Mutations in a minibinder against an AMP-binding protein

The target is an AMP-binding protein from Pseudomonadota.

Target sequence: EALDRAVARHPDKILLDFSGELYTYAQVDSLSTKMANALATLGVKAGETVLTMLDNNIDAVTTWLAINKLCAVSVPINTALKGEFLRHQIADPVTSVVICEAAYLPRITPLAEQLQDVQHILHRGTLETVADCRIRVAPLDEWRGHDATPLANKPQP

Starting binder sequence: GEVYEYKTEDITITIEVMDDKELYVALMIIIETPKEKYLILLQIDKKTGKVVSSLPMKLAKSH

Predicted starting complex, target first:
């Protein structure tokens, strides 16, 4: 059976629709590049892993693509994990950066003493405080949306 | 960005090369059927051809 011809690159075409929030190919690439620069500033290097515990949303996609842009490896884990299964899944890939939904952070912070390789957690969504956690916790939006990190890479449209 | 599309009456599959680096290539695959829409991200080791990371995701269809 003949396949339809491949469609040419369309930077302004809608690529993703998350609950009515539409993102073009260009927007996804731009967001992913900004996130890659932010992760590089945190010290993520080629060949290293970045662990994600995210629901289905734009940040899950752009984060995954950003990790690939750094030639690092994305390790998405099941968002239902807790307790010792969660501890093992976070510890096993020997990762320094975890990106998670704010709602899942209370499952992770009690494990901090057993996650000595993890240096940073970036949370998606609102969080009041994380008291007495040795791991540095920051909002994902601070790194992505407010340009807190200088761009090391300057994407061209 | 290379894009490949396969389309039947009921199914559209779009495969895009999102990034092509020295060690890895990243693919985005979008599969749309009459009822469901899926996104699959694959990171493939260029030397071995093996998938080293995948993120499958069910997307909502608009209404």
């Amino acid at each position: 059976e003949a396949l339809d011809r491949a469609v040419a690159r369309h930077p302004d075409k809608i690529l993703l629709d998350f609950s009515g929030e539409l993102y073009t190919y260009a927007q996804v690439d731009s967001l992913s590049t900004k996130m890659a620069n932010a992760l590089a500033t945190l010290g993520v290097k080629a060949g290293e892993t970045v662990l994600t515990m995210l629901d289905n949303n734009i940040d899950a996609v752009t984060t995954w693509l950003a990790i690939n842009k750094l030639c690092a490896v994305s390790v998405p884990i099941n968002t239902a994990l807790k307790g010792e299964f969660l501890r093992h899944q976070i510890a096993d890939p020997v990762t320094s950066v975890v990106i998670c939904e704010a709602a899942y952070l209370p499952r992770i912070t009690p494990l901090a003493e057993q996650l000595q390789d993890v240096q940073h957690i970036l949370h998606r969504g609102t969080l009041e405080t994380v008291a007495d956690c040795r791991i540095r916790v920051a909002p994902l939006d601070e790194w992505r949306g407010h340009d807190a990190t200088p761009l090391a890479n300057k994407p061209q449209p | 960005g290379e894009v490949y599309e396969y389309k039947t009456e009921d199914i559209t599959i779009t495969i895009e090369v999102m990034d092509d680096k020295e060690l890895y290539v990243a693919l985005m695959i979008i599969i749309e059927t009459p009822k469901e829409k899926y996104l699959i991200l694959l990171q493939i080791d260029k030397k071995t051809g093996k998938v080293v990371s995948s993120l499958p995701m069910k997307l909502a269809k608009s209404h």

All structures and binding outcomes here are computed predictions, and none has been checked by experiment.

Design 1 introduces Y4F/E16R/A26R, which, according to the structural model, leaves binding essentially unaffected. Binder R16 trades the glutamate's hydrogen bond to target Y25 for bonds to the backbone of target H10 and P11. R26 gives up the alanine's contact with target W64 but bonds to the backbone of target N68, and F4 reaches target V7. The binder shifts, and its Q43 loses a hydrogen bond to target N68. Gains and losses may cancel, and the starting sequence remains the incumbent.

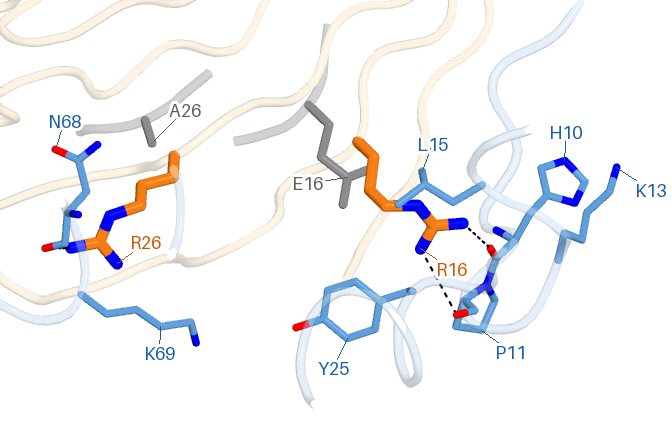
E16R and A26R near target H10, P11, Y25 and N68, with old side chains in gray, new ones in orange and target residues in blue. The close-ups each come from a single predicted structure, whose polar contacts are dashed; some don't hold up in repeat predictions, and the text doesn't count them.

In design 2, M18V/D19Q/Q43I sharply lowers predicted affinity. The variant cannot be placed reliably on the target, so only the old contacts offer clues. Binder M18 rests against target L65, while Q43 lies against target W64 and hydrogen-bonds to target N68 and the backbone of A72. Isoleucine has no side-chain amide to make those bonds, a plausible cause, although the three mutations cannot be separated.

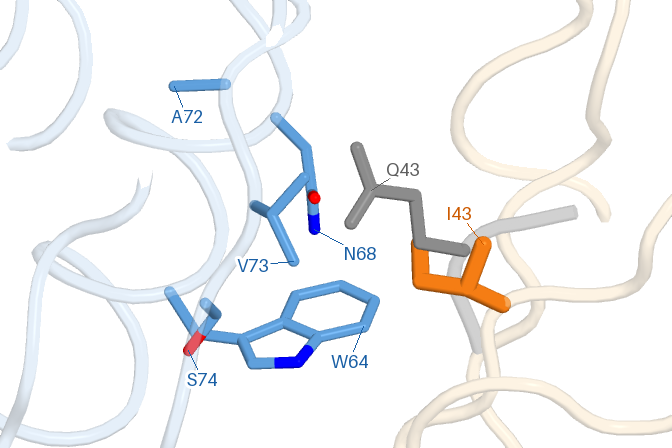
Q43I with target W64, N68, A72 and S74.

Design 3 carries E16D/Q43G/S53H, and its modelled grip on the target loosens greatly. The shorter D16 only grazes target Y25, and G43 loses the glutamine's hydrogen bonds. Binder S53 normally bonds to target W64 and the backbone of S74, whereas histidine merely leans on target W64 and V73. The binder moves, and a new bond from its Y24 to target N68 apparently cannot compensate.

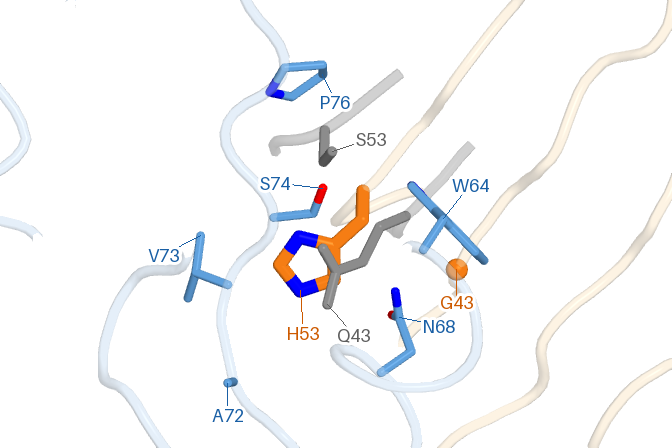
S53H and Q43G beside target W64, N68, V73 and S74.

Design 4, Q43N/S53D/M57K, is predicted to disfavor complex formation strongly. No dependable binding arrangement emerges. Asparagine keeps the amide but shortens its reach, aspartate brings a charge next to target W64, and lysine replaces a methionine that nestles among target F18, N56 and V61. Any of these could contribute, since burying an unpaired charge is costly and hydrogen bonds need precise distances.

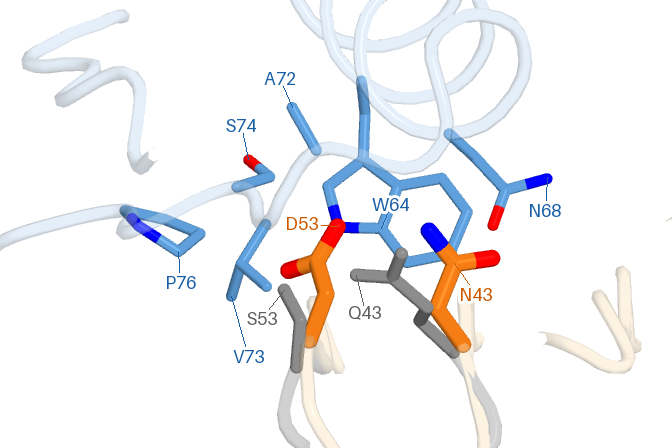
Q43N and S53D, laid onto the incumbent's pose, near target W64, N68 and S74.

According to the prediction, design 5, the A26I/L41F/Q43M variant, binds far worse than the incumbent. All three new side chains still touch target W64, but methionine makes none of the hydrogen bonds of binder Q43. The binder shifts, and its S53 releases the backbone of target S74. Added hydrophobic bulk seems a poor substitute for the original fit and polar contacts.

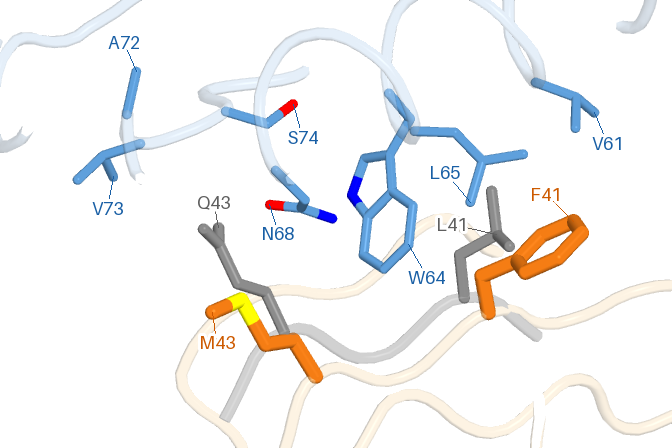
Q43M and L41F against target V61, W64 and N68.

The computed outcome of A26F/L39I/S53G, design 6, is a greatly destabilized complex. Binder F26 meets target W64 and N68 as alanine does, but I39 has only marginal contact with target L16, and G53 lacks the hydroxyl that bonds to target W64 and S74. Binder Q43 also loses its bond to target N68. The damage may lie in these combined losses around target W64.

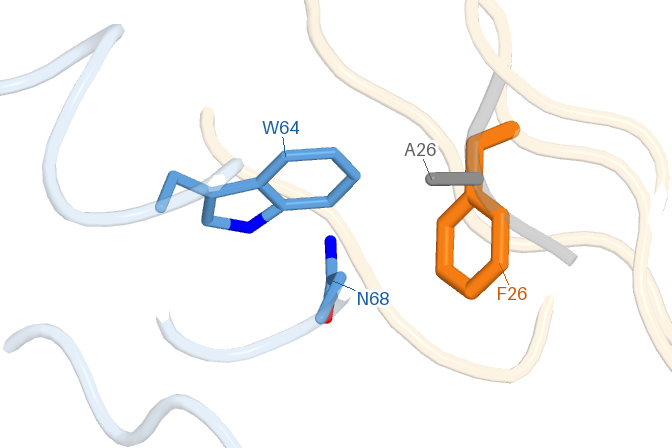
A26F next to target W64 and N68.

Design 7 makes the single mutation K58E, which in the structural model has no appreciable effect on binding. Binder position 58 hydrogen-bonds to target N56 through its backbone, both before and after. That is probably why even a charge reversal is tolerated. The mutation is not kept.

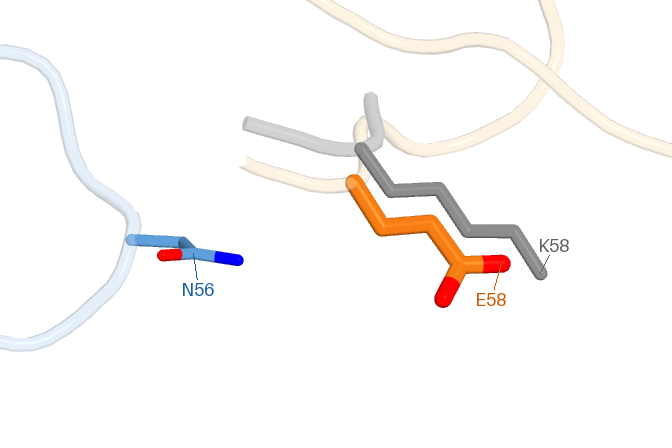
K58E beside target N56.

In design 8, L42V keeps predicted affinity about where it was. Either side chain only brushes target W64. Because side chains alternate sides along a strand, binder position 42 probably faces away from the surface that its neighbors L41 and Q43 present to the target.

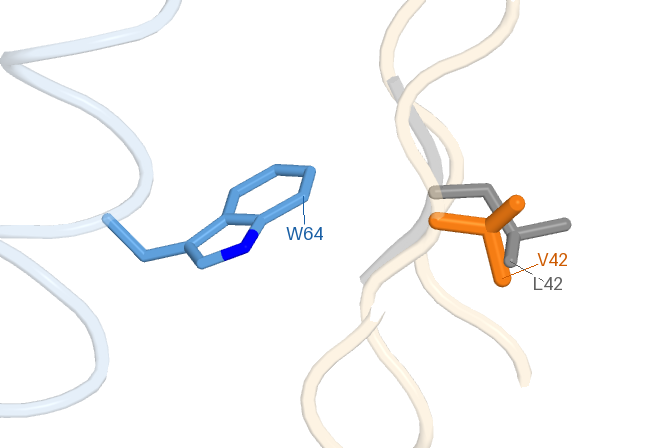
L42V near target W64.

With E5M/I30A/K58A, design 9, the modelled grip neither tightens nor loosens appreciably. Binder position 5 has no lasting contact with the target as glutamate or methionine, and A30 gives up only a faint touch on target L15. A58 retains the backbone bond to target N56, again suggesting that this side chain matters little.

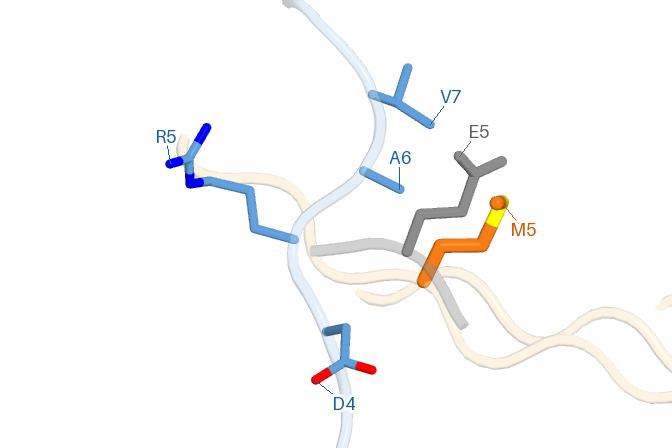
E5M near target D4, R5, A6 and V7.

Design 10, M28Y, is expected to disfavor complex formation. The methionine on the binder's third strand lies against target L15, whereas tyrosine finds no stable contact. Binder E16, K21 and Q43 also lose interactions, although M18 and D20 gain some. The rigid ring may fit less easily than a flexible methionine, disturbing the surrounding interface.

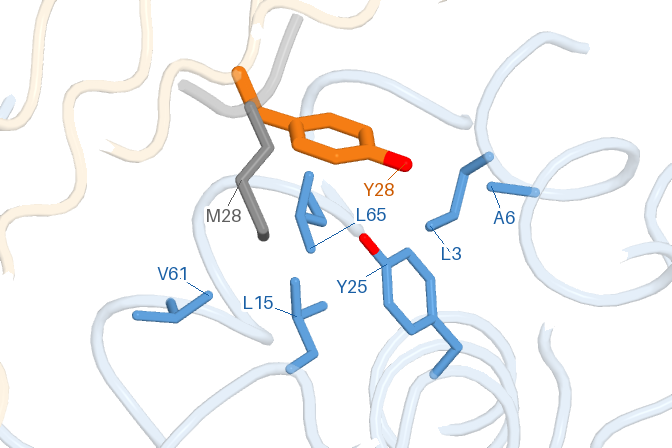
M28Y among target L3, L15, Y25 and L65.

Design 11, the L59Y variant, is predicted to bind about as well as the incumbent. This binder loop position keeps its contact with target F18 and extends to target D17, while binder M28 loses touch with target L15. There appears to be room for an aromatic ring here, but no net benefit, and leucine stays.

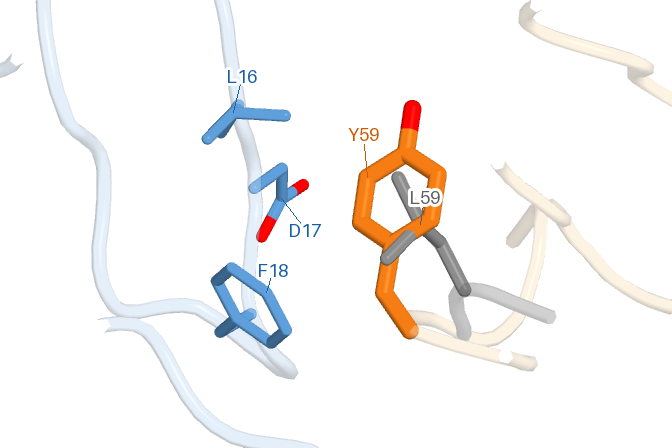
L59Y alongside target L16, D17 and F18.

In design 12, A26P destabilizes the computed complex. Proline touches target W64 and N68 just as alanine does, so the contacts do not explain the loss. Proline lacks a backbone NH and restricts backbone angles, which could strain the binder's third strand.

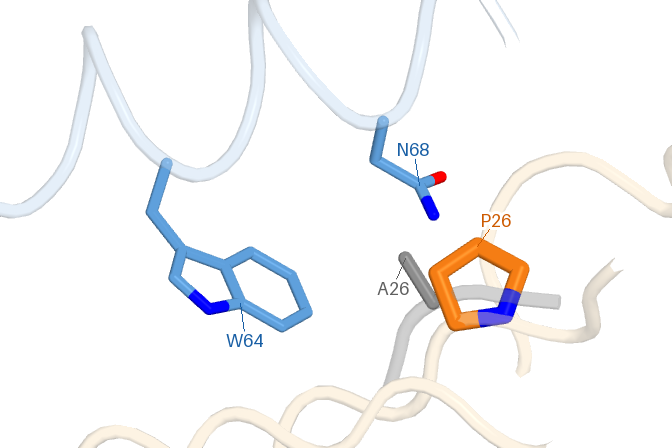
A26P facing target W64 and N68.

Design 13 combines G1Y/K7Y/A26E, which decreases binding according to the structural model. Neither tyrosine engages the target much. Binder E26 sets a carboxylate against target W64 and N68 without gaining a hydrogen bond. The binder is displaced, separating its L41 from target V61 and its L55 from target A60. Poor accommodation of the acid is one possibility, though it is not tested alone.

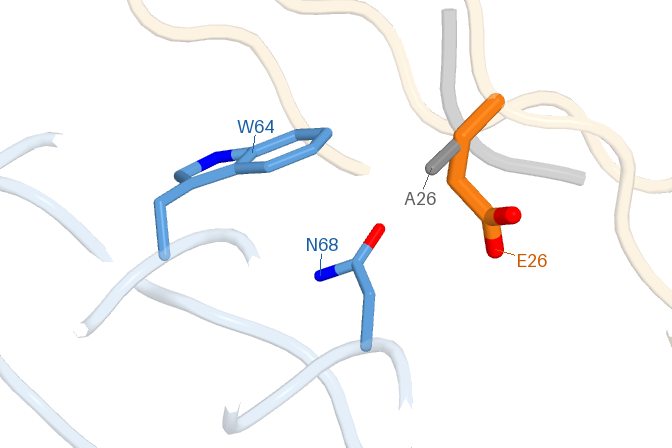
A26E with target W64 and N68.

In design 14, K7Q/L41M/S53F lowers predicted affinity severely. The model offers no trustworthy placement for this variant. Binder K7 has no regular target partner, which casts more suspicion on the other mutations. Methionine changes the shape presented to target V61 and W64, and phenylalanine puts a large ring where a small hydroxyl bonds to target W64 and S74.

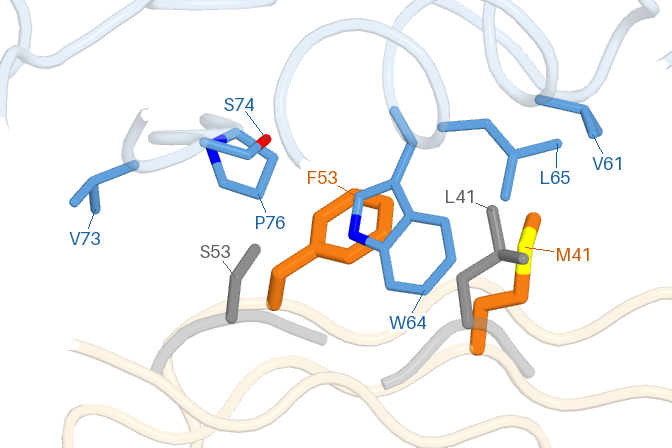
S53F and L41M near target V61, W64 and S74.

With L41P, design 15, the predicted grip loosens. Leucine on the binder's fourth strand spans target V61 and W64, but proline reaches only W64, and binder M28 parts from target L15. Both reduced hydrophobic coverage and distortion of the strand could be responsible.

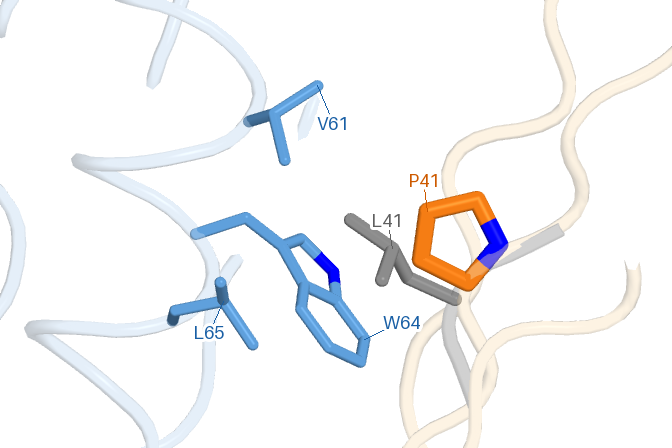
L41P opposite target V61, W64 and L65.

Design 16, E5V, is predicted to favor complex formation. The glutamate has no persistent target contact and valine only skims target R5, so direct contacts explain little. Elsewhere, binder M18 gains contact with target Y25 and binder S53 with target W64, while binder E16 loses its hydrogen bond to target Y25. Valine suits β-strands and may steady the binder's first strand. This design becomes the incumbent.

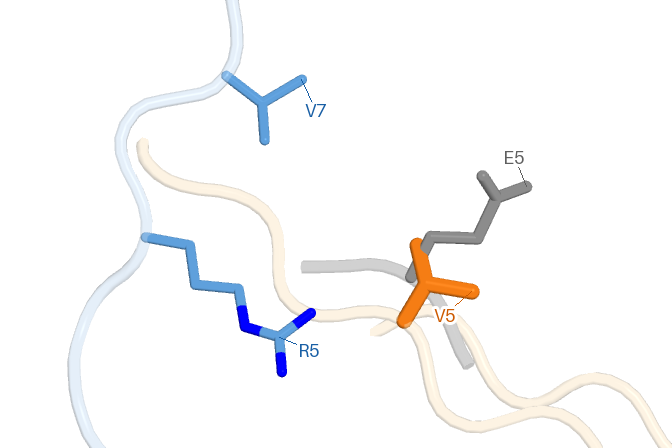
E5V near target R5 and V7.

Design 17 adds E2D/D19V/A60E and, according to the prediction, binds better than the E5V incumbent. Binder D2 forms a salt bridge with target R5, and E60 hydrogen-bonds to target S19. V19 exchanges the aspartate's hydrogen bond to target N68 for close contact with target N68 and K69. The binder also shifts, bringing its V17 against target A2 and forming a backbone-to-backbone hydrogen bond between its M18 and target L3. These peripheral contacts plausibly extend the interface, though no single mutation can be credited. All three are carried forward in the new incumbent.

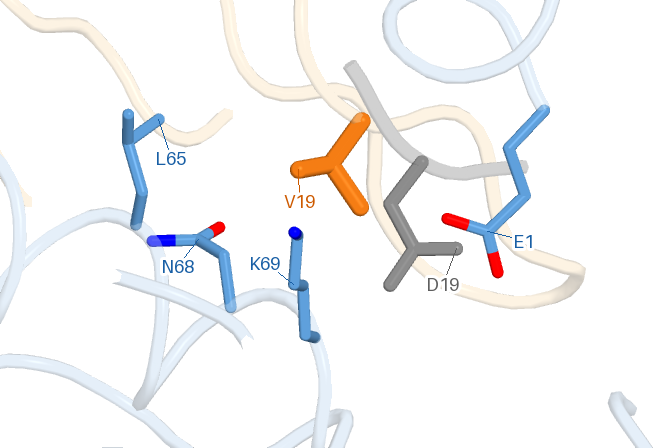
D19V beside target E1, L65, N68 and K69.

The predicted outcome of E16V/L41I/L55Q, design 18, is a much less stable complex. Binder V16 scarcely reaches target Y25, and I41 keeps target W64 but loses V61. Binder L55 covers target A60, W64 and P76, of which the polar glutamine retains only P76. Binder M57 also leaves target F18, and the bond from binder E60 to target S19 disappears. Thinner coverage of the hydrophobic patch is a likely contributor.

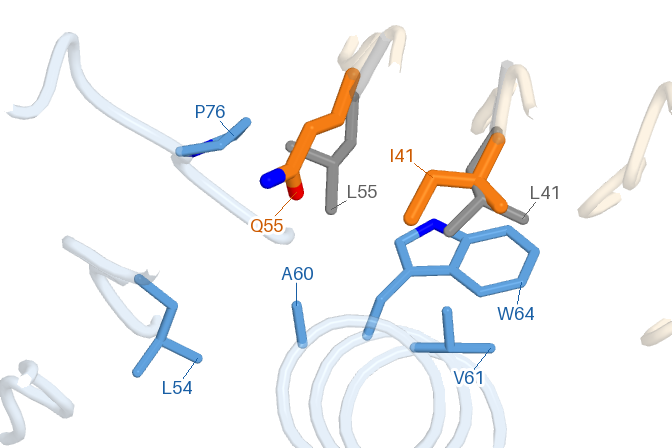
L55Q and L41I near target A60, V61, W64 and P76.

In design 19, L41G decreases binding according to the structural model. Without a side chain, binder position 41 loses target V61 and hardly meets W64. Binder Q43 also loses its close fit to target W64, and binder L55 its contact with target A60. Together with L41P, this suggests that the leucine both fills space and supports its neighbors. The incumbent is retained.

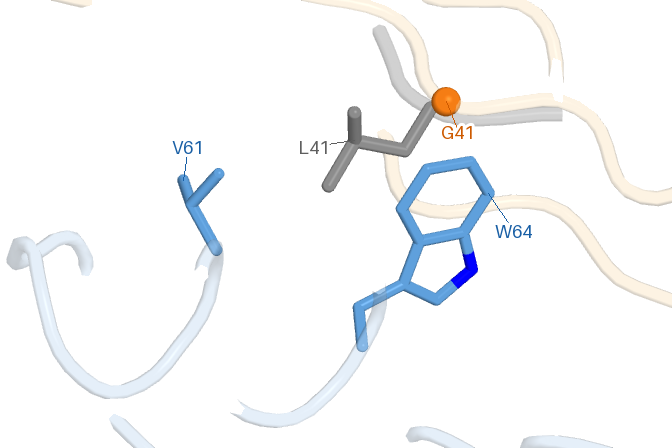
L41G opposite target V61 and W64.

The best design overall is design 17, which carries E2D/E5V/D19V/A60E relative to the start. It is predicted to bind far better than the starting binder, and its interface is modelled with confidence.

Final binder sequence: GDVYVYKTEDITITIEVMVDKELYVALMIIIETPKEKYLILLQIDKKTGKVVSSLPMKLEKSH

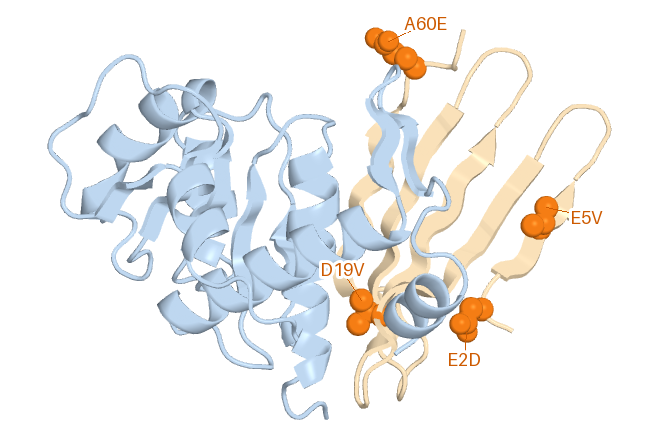
The whole final complex, with the target in pale blue, the binder in pale orange and side chains that differ from the start as orange spheres.

For this target, the predictions favor a binder sheet fitted closely around target W64. Binder L41 and L55 supply aliphatic side chains for target A60, V61, W64 and P76, while M57 extends the coverage to target F18 and M28 to target L15 and L16. Beside them, the favored polar residues are glutamine at binder position 43 and a small hydroxyl at 53, which between them hydrogen-bond to target W64, N68 and the backbone of A72 and S74. Every design altering either fares far worse in prediction, though always with other mutations present. Alanine suffices at binder position 26, and arginine is tolerated there in one combination, so size alone is not disqualifying.

The predictions disfavor proline at binder positions 26 and 41, glycine at 41 and tyrosine at 28, while the tested changes at 42, 58 and 59 make little difference. The predicted gains come from leaving the center intact and working at the edges: valine at binder position 5 and, as a group, valine at 19 against target N68 and K69 with acidic residues at 2 and 60 facing target R5 and S19.